Mutational analysis of a minibinder against a putative amidase domain

The binder covered a surface where a helix near the target's N-terminus lay beside an exposed strand. The target was a putative amidase domain-containing protein from Aneurinibacillus, and the binder a 66-residue miniprotein. All structures and effects on binding described here came from computational prediction, not from experiment.

Target sequence: MTTWTEALEFYLQCRTKSLITKTDEFSRCLSGEKAESVEQSNSQRWQQLKERRVRPLQSKLQINDFQVEKDGKDEIVVRIKAREWYAYQLEKRWHEQEKDIHIRVMLRHIKDRWLIVREDKVNGTPQKAVQPVFQPQEDVSFNEEQPRKGSYVYNRLQAVRYAEAWWNEYNPNFRHFDVDCTNFISQCLYAGGIPFHPTSNRATGWWYRGGNSPSALWSYSWAVAHSFRWHLERGHIKAESKPSADQLSLGDVICYDFDGDGRWQHSTIVVAKDSRGMPLVNAHTTNSRHRYWDYRDSTAYTPKIQYRFFHIM

Starting binder: MKKLTYKFDYDEETETYTVKSVLTNKDGNIVQIFIFNGKVDDEKIKKFVSKAFKKALDEFEKEEEE

Here is the predicted structure of the unmutated complex.
């Protein structure tokens, strides 16, 4: 491809078509290392579709924001905002999935061809205070180990309505984080009526205060996937671990350890079931609606992945 | 002048339509890209694809007007 716009358009076409049709054309627009990475992720996704017995039918990509951030002789950087939509049939019923895509793409001119050499998710400013490790030695063991009192009733439908309303937007009553997955899930649980467990220590409880102001504060368990999973195990939120995804109900939560190394990295909320009774989830980062629970379509997926399935009460 | 380009493609081996449109502004900068792919199973799917594509074009034209 003799222009960088031709290479980019071809890539966008390939990635969108690959949602419904197997393709082997990525080497025409991606560098070798990048093409191999994409092909591996696609292989994992196609295996998932085969195991589910999914019949993919339609895909759509609509780009509404396109900005050239660097326009060099042999290097181009563009930022893209898009909506991705995908429809499939399962047991003769129609299902849809949506994602908001916000990416930065780097193209380089190599041997008279333009190739994509890098694609990154667009990040905001990192929140260093939101990446804690477990700290069991604070004065918190009393509250973290206390059984739930049962003083609240979790409203699953309200949590799901929140998840459906905010999957592709950021509620202005809260800070928006670069890694927003757990912040979003915490907001869903709070909308479902789970009260804060406020403490004076960020390493304990489960709380948020200060709205969207620069002085807003929150516990690590509110915003950090690793701390959140620990809080579902030991904290004030009444949750029961289930052995498999098919035992979850709407409003339940899944936590993910993509690398299988004991570091929990992501969380999602169940908002629907597919025709075979398996969970479909909403999440932030990537903002996704009605995505299949197992995340085998994710570039973060590894075969070592571990899940925790939490029935929230 | 704004330019809107279209491409229709049909891959018989995979029975897949592809529709792509690109809108550029008078400076030659890309404003919008729309890509749709669909499997051809029957006339209902063909009709649906045509309708969805027409809606997307109408949205592009609205966004270019004041």

In the starting model, the binder's third strand and the following loop formed backbone hydrogen bonds with target L57, S59, L61 and I63. Binder I35 and N37 reached the target helix, which presented L12, Q13, T16, K17 and I20. Salt bridges joined binder D11, K20 and D41 to target K17, E9 and R55, respectively.

1. The first mutation, D to L at position 41, was predicted to bind better and became the current lead. This loop residue gave up its salt bridge with target R55 and found no steady partner. Binder V40 gained a backbone hydrogen bond to target Q58, while binder K39 left target I20. The benefit may therefore have come through the loop's conformation.

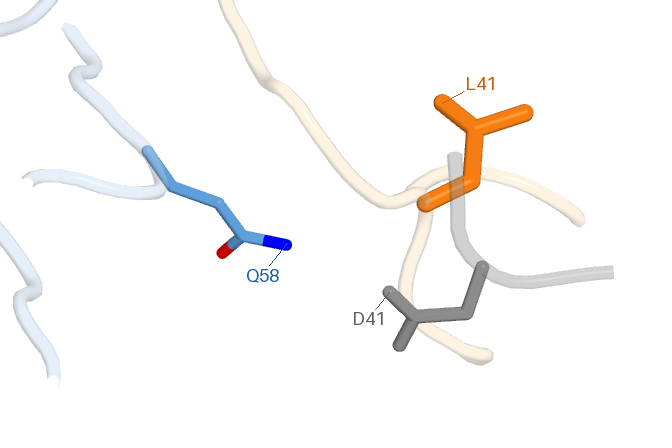
D to L at position 41 near target Q58, with the old binder overlaid on the new pose (old side chain gray, new orange, target residues blue). In every panel, a dashed line is a polar contact in that particular model; the discussion ignores those that don't recur across predictions.

2. Changing F to Y at position 34, I to R at 35, N to T at 37 and K to L at 39 brought a large predicted loss. No reliable pose emerged for these third-strand and loop mutations. Binder I35 had rested against target L12, Q13, T16 and L61, a partly nonpolar pocket plausibly unsuited to arginine, although no mutation was tested alone.

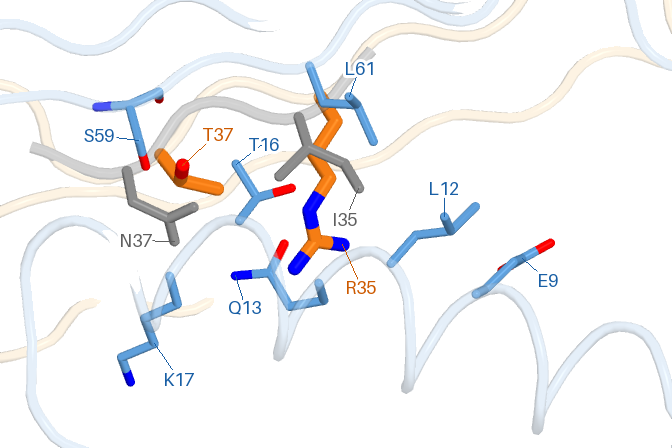
N to T at 37 and I to R at 35, overlaid on the earlier pose near target L12, Q13, T16 and L61.

3. With D to F at position 11, T to R at 16, I to T at 30 and F to R at 36, the design scored far below the current lead in prediction. Its placement was uncertain. Binder D11 (first strand) and T16 (second) had touched target K17, loop residue I30 target T5 and F66, and F36 (third strand) target Q58 and K60. Removing an acid and adding arginines near these lysines may have been unfavorable.

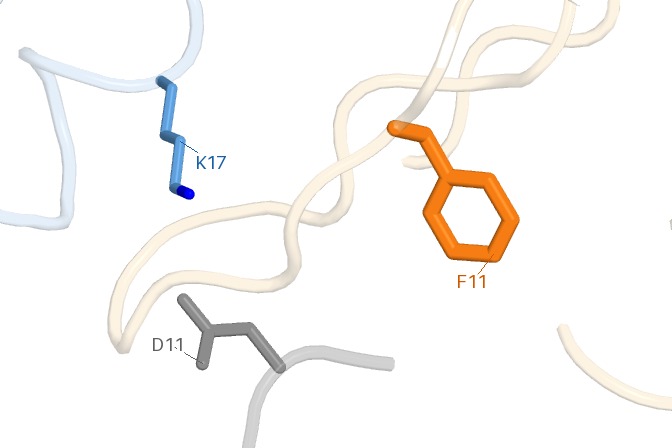
D to F at 11, overlaid on the earlier pose beside target K17.

4. Q to L at position 32 was predicted to bind worse. This third-strand glutamine had hydrogen-bonded to target N64, whereas leucine, with no polar group, only grazed target Q62 and I63. The missing bond was a likely cause.

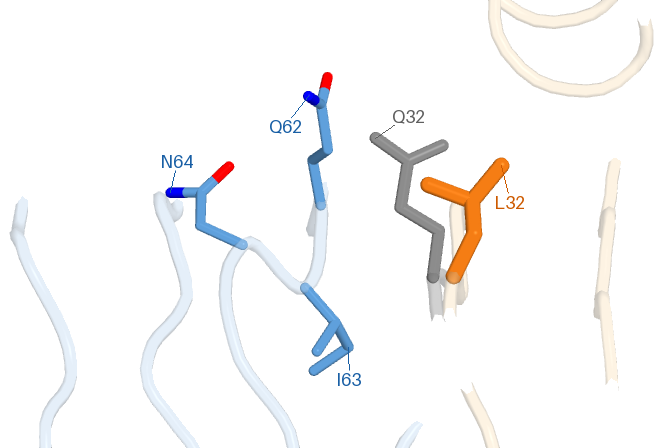
Q to L at 32 with target Q62, I63 and N64.

5. Pairing N to Q at position 37 with G to M at 38 gave a large predicted loss. In the third strand, the longer amide exchanged side-chain hydrogen bonds with target Q13 and S59 for one to the backbone of target K17. Methionine lay against target Q58, which glycine had hardly reached. Binder K39 lost its hydrogen bond to target T21 and its packing on target L57, suggesting a displaced loop.

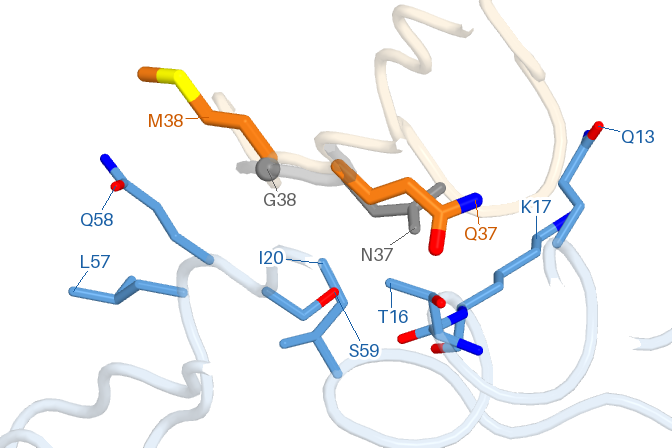
N to Q at 37 and G to M at 38 near target Q13, K17, Q58 and S59.

6. The variant with I to W at position 33 and N to L at 37 was predicted to bind far worse. It could not be placed with confidence. Both third-strand sites had paired with the target backbone, at I63 and S59. Tryptophan may have been too bulky, and leucine could not reproduce asparagine's side-chain hydrogen bonds, but their effects were inseparable.

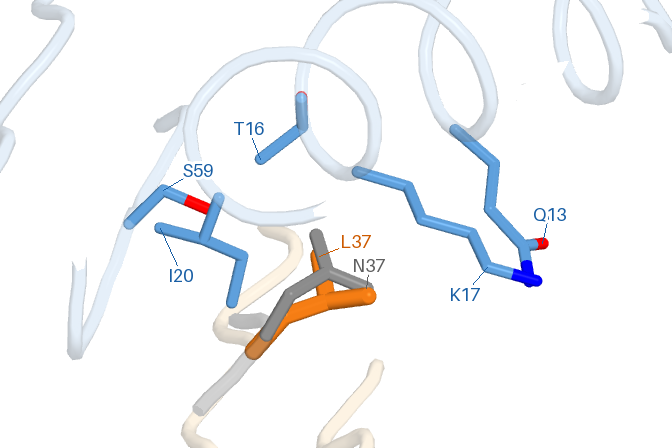
N to L at 37 with target Q13, T16, K17, I20 and S59.

7. T to V at position 16, Q to L at 32, L to S at 41 and D to E at 42 together produced a large predicted loss. No dependable pose was found. The first two mutations removed groups that had hydrogen-bonded to target T21 and N64, and the second had already proved unfavorable alone. The two loop sites had made little target contact.

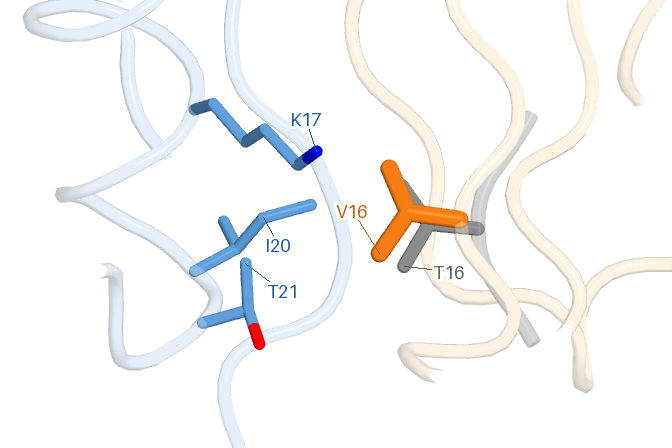
T to V at 16 with target K17, I20 and T21.

8. Combining V to K at position 31, I to M at 33, N to M at 37 and F to D at 48 yielded a predicted gain and a new lead. In the third strand, binder M33 reached beyond target I63 to E9 and L12, while binder M37 traded side-chain hydrogen bonds for packing on target Q13, T16 and K17. Both kept their backbone pairing, and flexible methionines may have suited the space between helix and strand. Helical binder D48 formed a salt bridge with target K60, whereas binder K31 made no lasting contact. No single mutation could be credited.

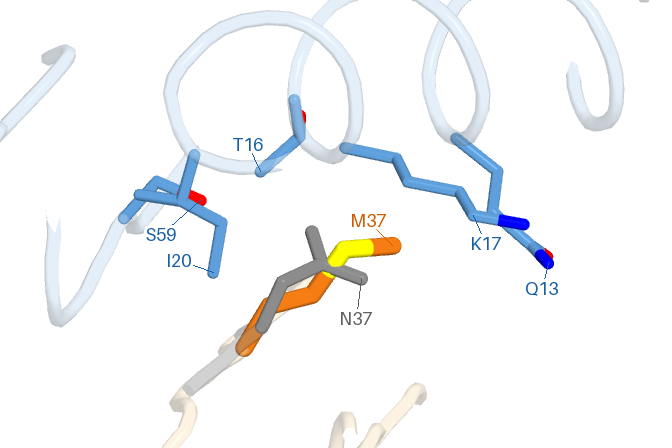
N to M at 37 with target Q13, T16, K17, I20 and S59.

9. I to V at position 30 with V to F at 40 scored far below the current lead in prediction. The shorter valine scarcely reached target F66, and phenylalanine found no stable partner. Around this second loop site, binder D42 and I45 lost target Q58, and binder K39 stopped packing on target L57. Either loop could have been responsible.

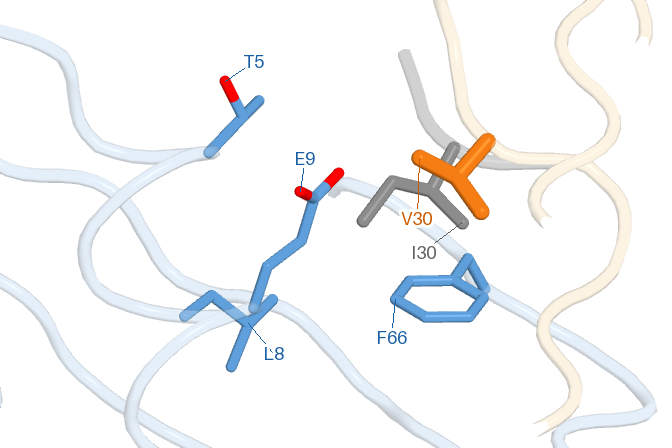
I to V at 30 with target T5, L8, E9 and F66.

10. S to L at position 21 with F to V at 34 was predicted to bind better, and both were carried forward. Third-strand V34 touched target K60 as well as Q62, and binder M37 added target I20. Position 21, in the second strand, made no steady target contact in either form. Valine's preference for strands may have helped, as might an effect of leucine on the fold.

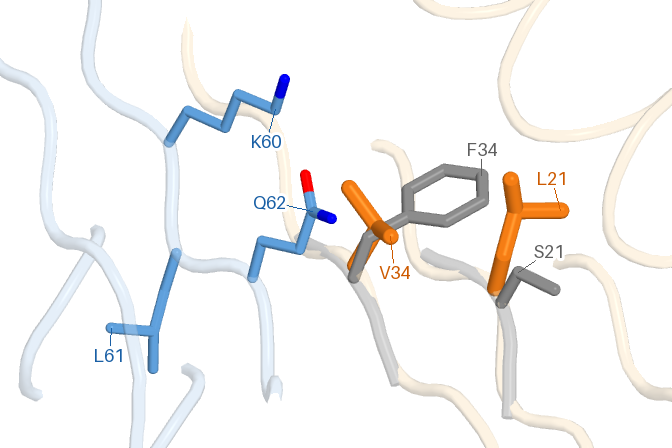
F to V at 34 and S to L at 21 with target K60, L61 and Q62.

11. A large predicted loss followed L to S at position 41. Neither loop residue touched the target consistently, yet binder V22, M33 and I35 lost packing on target E9, L12 and L61, respectively. Local contacts did not explain this. Since leucine outperformed both aspartate and serine, it may have supported the binder's own structure.

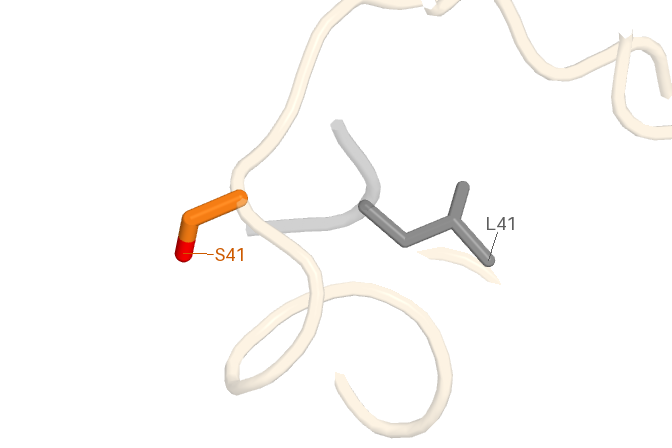
L to S at 41, with the old binder overlaid on the new pose and no target residue close enough to draw.

12. E to K at position 12 and E to R at 63 left predicted binding essentially unchanged, and the current lead was retained. These loop and helix sites had no steady target contacts before or after, which probably explained their tolerance of charge reversal.

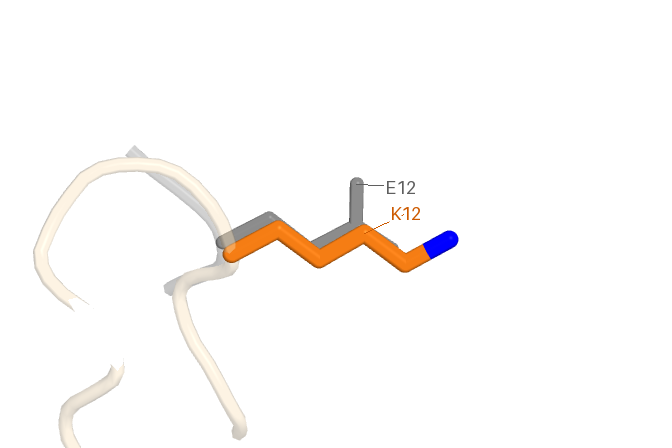
E to K at 12, with no target residue close enough to draw.

13. The design carrying D to E at position 11, T to V at 16, M to N at 33 and I to F at 35 was predicted to bind far worse. Binder E11 kept the salt bridge with target K17, but V16 replaced a hydrogen bond to target T21 with packing. The shorter, polar N33 no longer reached target E9 or L12. Binder F35 retained isoleucine's partners, though its ring may have crowded them. Binder K20 and K39 also lost hydrogen bonds to target Q13 and T21.

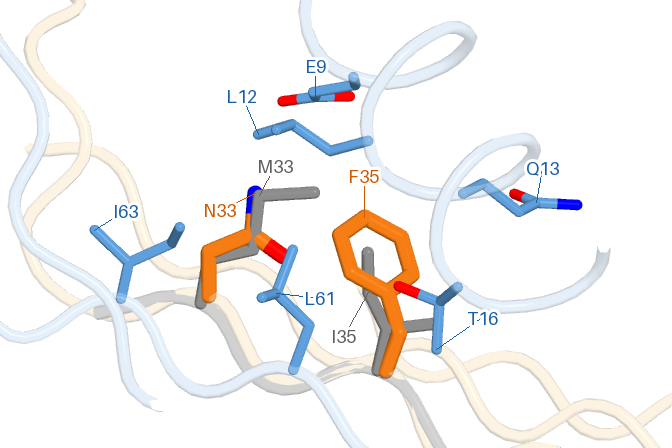
I to F at 35 and M to N at 33 near target E9, L12, L61 and I63.

14. A predicted loss accompanied K to R at position 20, V to F at 22, M to V at 37 and K to I at 44. In the second strand, binder R20 kept a hydrogen bond to target Q13 but lacked the salt bridge with target E9, against which F22 still packed. The shorter binder V37 missed target Q13, and helical I44 lost target W85. Hydrogen bonds to target T21 also disappeared, so several changes may have contributed.

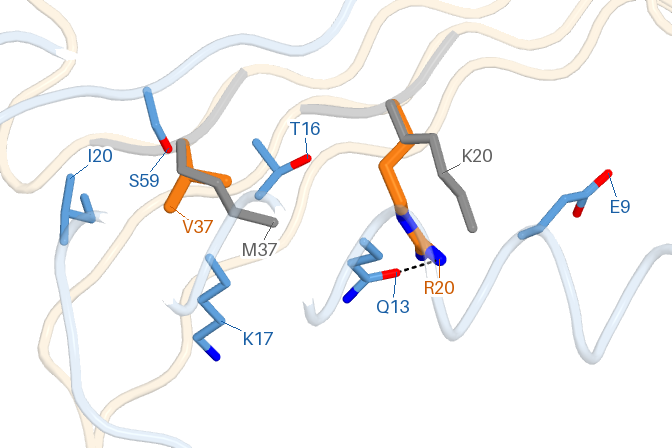
M to V at 37 and K to R at 20 near target E9, Q13, T16 and K17.

15. Changing T to I at position 14, I to Q at 30, K to F at 39 and K to I at 44 gave a large predicted loss. The pose shifted. Among the loop residues, binder I14 moved from target T21 toward F10, Q13 and C14, and Q30 lost target F66. Binder F39 paired with target S59 instead of L57, suggesting an altered strand register. Helical I44 again lacked contact with target W85.

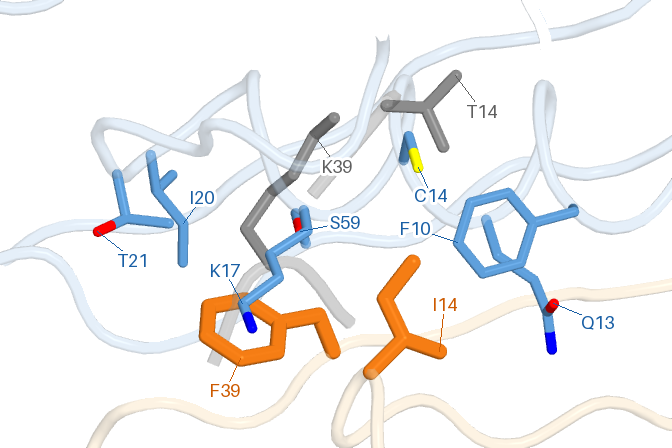
K to F at 39 and T to I at 14, with the old binder overlaid on the new pose near target F10, Q13, K17 and S59.

The best design came from step 10 and combined the mutations of steps 1, 8 and 10. It was predicted to bind far better than the starting binder, with a confidently modelled interface.

Final binder: MKKLTYKFDYDEETETYTVKLVLTNKDGNIKQMVIFMGKVLDEKIKKDVSKAFKKALDEFEKEEEE

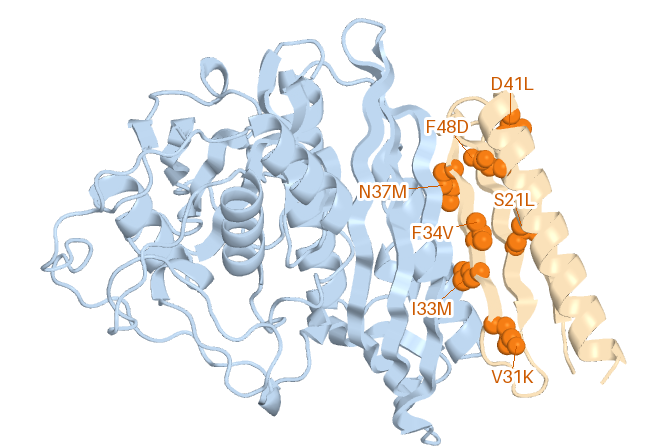
The final complex, with the target pale blue, the binder pale orange and the mutated side chains as orange spheres.

The predictions favored backbone pairing of binder positions 33, 35, 37 and 39 with target I63, L61, S59 and L57. The best side chains tried were nonpolar and nonaromatic: methionine at 33 and 37 and isoleucine at 35 against the target helix, with valine at 34 facing the strand and isoleucine at 30 reaching target F66. Around this core, they favored an acid at 11 for target K17, lysine at 20 for target E9 and Q13, and hydrogen-bonding residues at 16 and 39 for target T21. Most of these preferences rested on combined mutations, whereas glutamine at 32 and leucine at 41 were supported by single changes. The predictions argued against leucine at 32 and small polar residues at 41, and more tentatively against charged or aromatic residues at 35, tryptophan or asparagine at 33, and bulky additions at 38 or 40.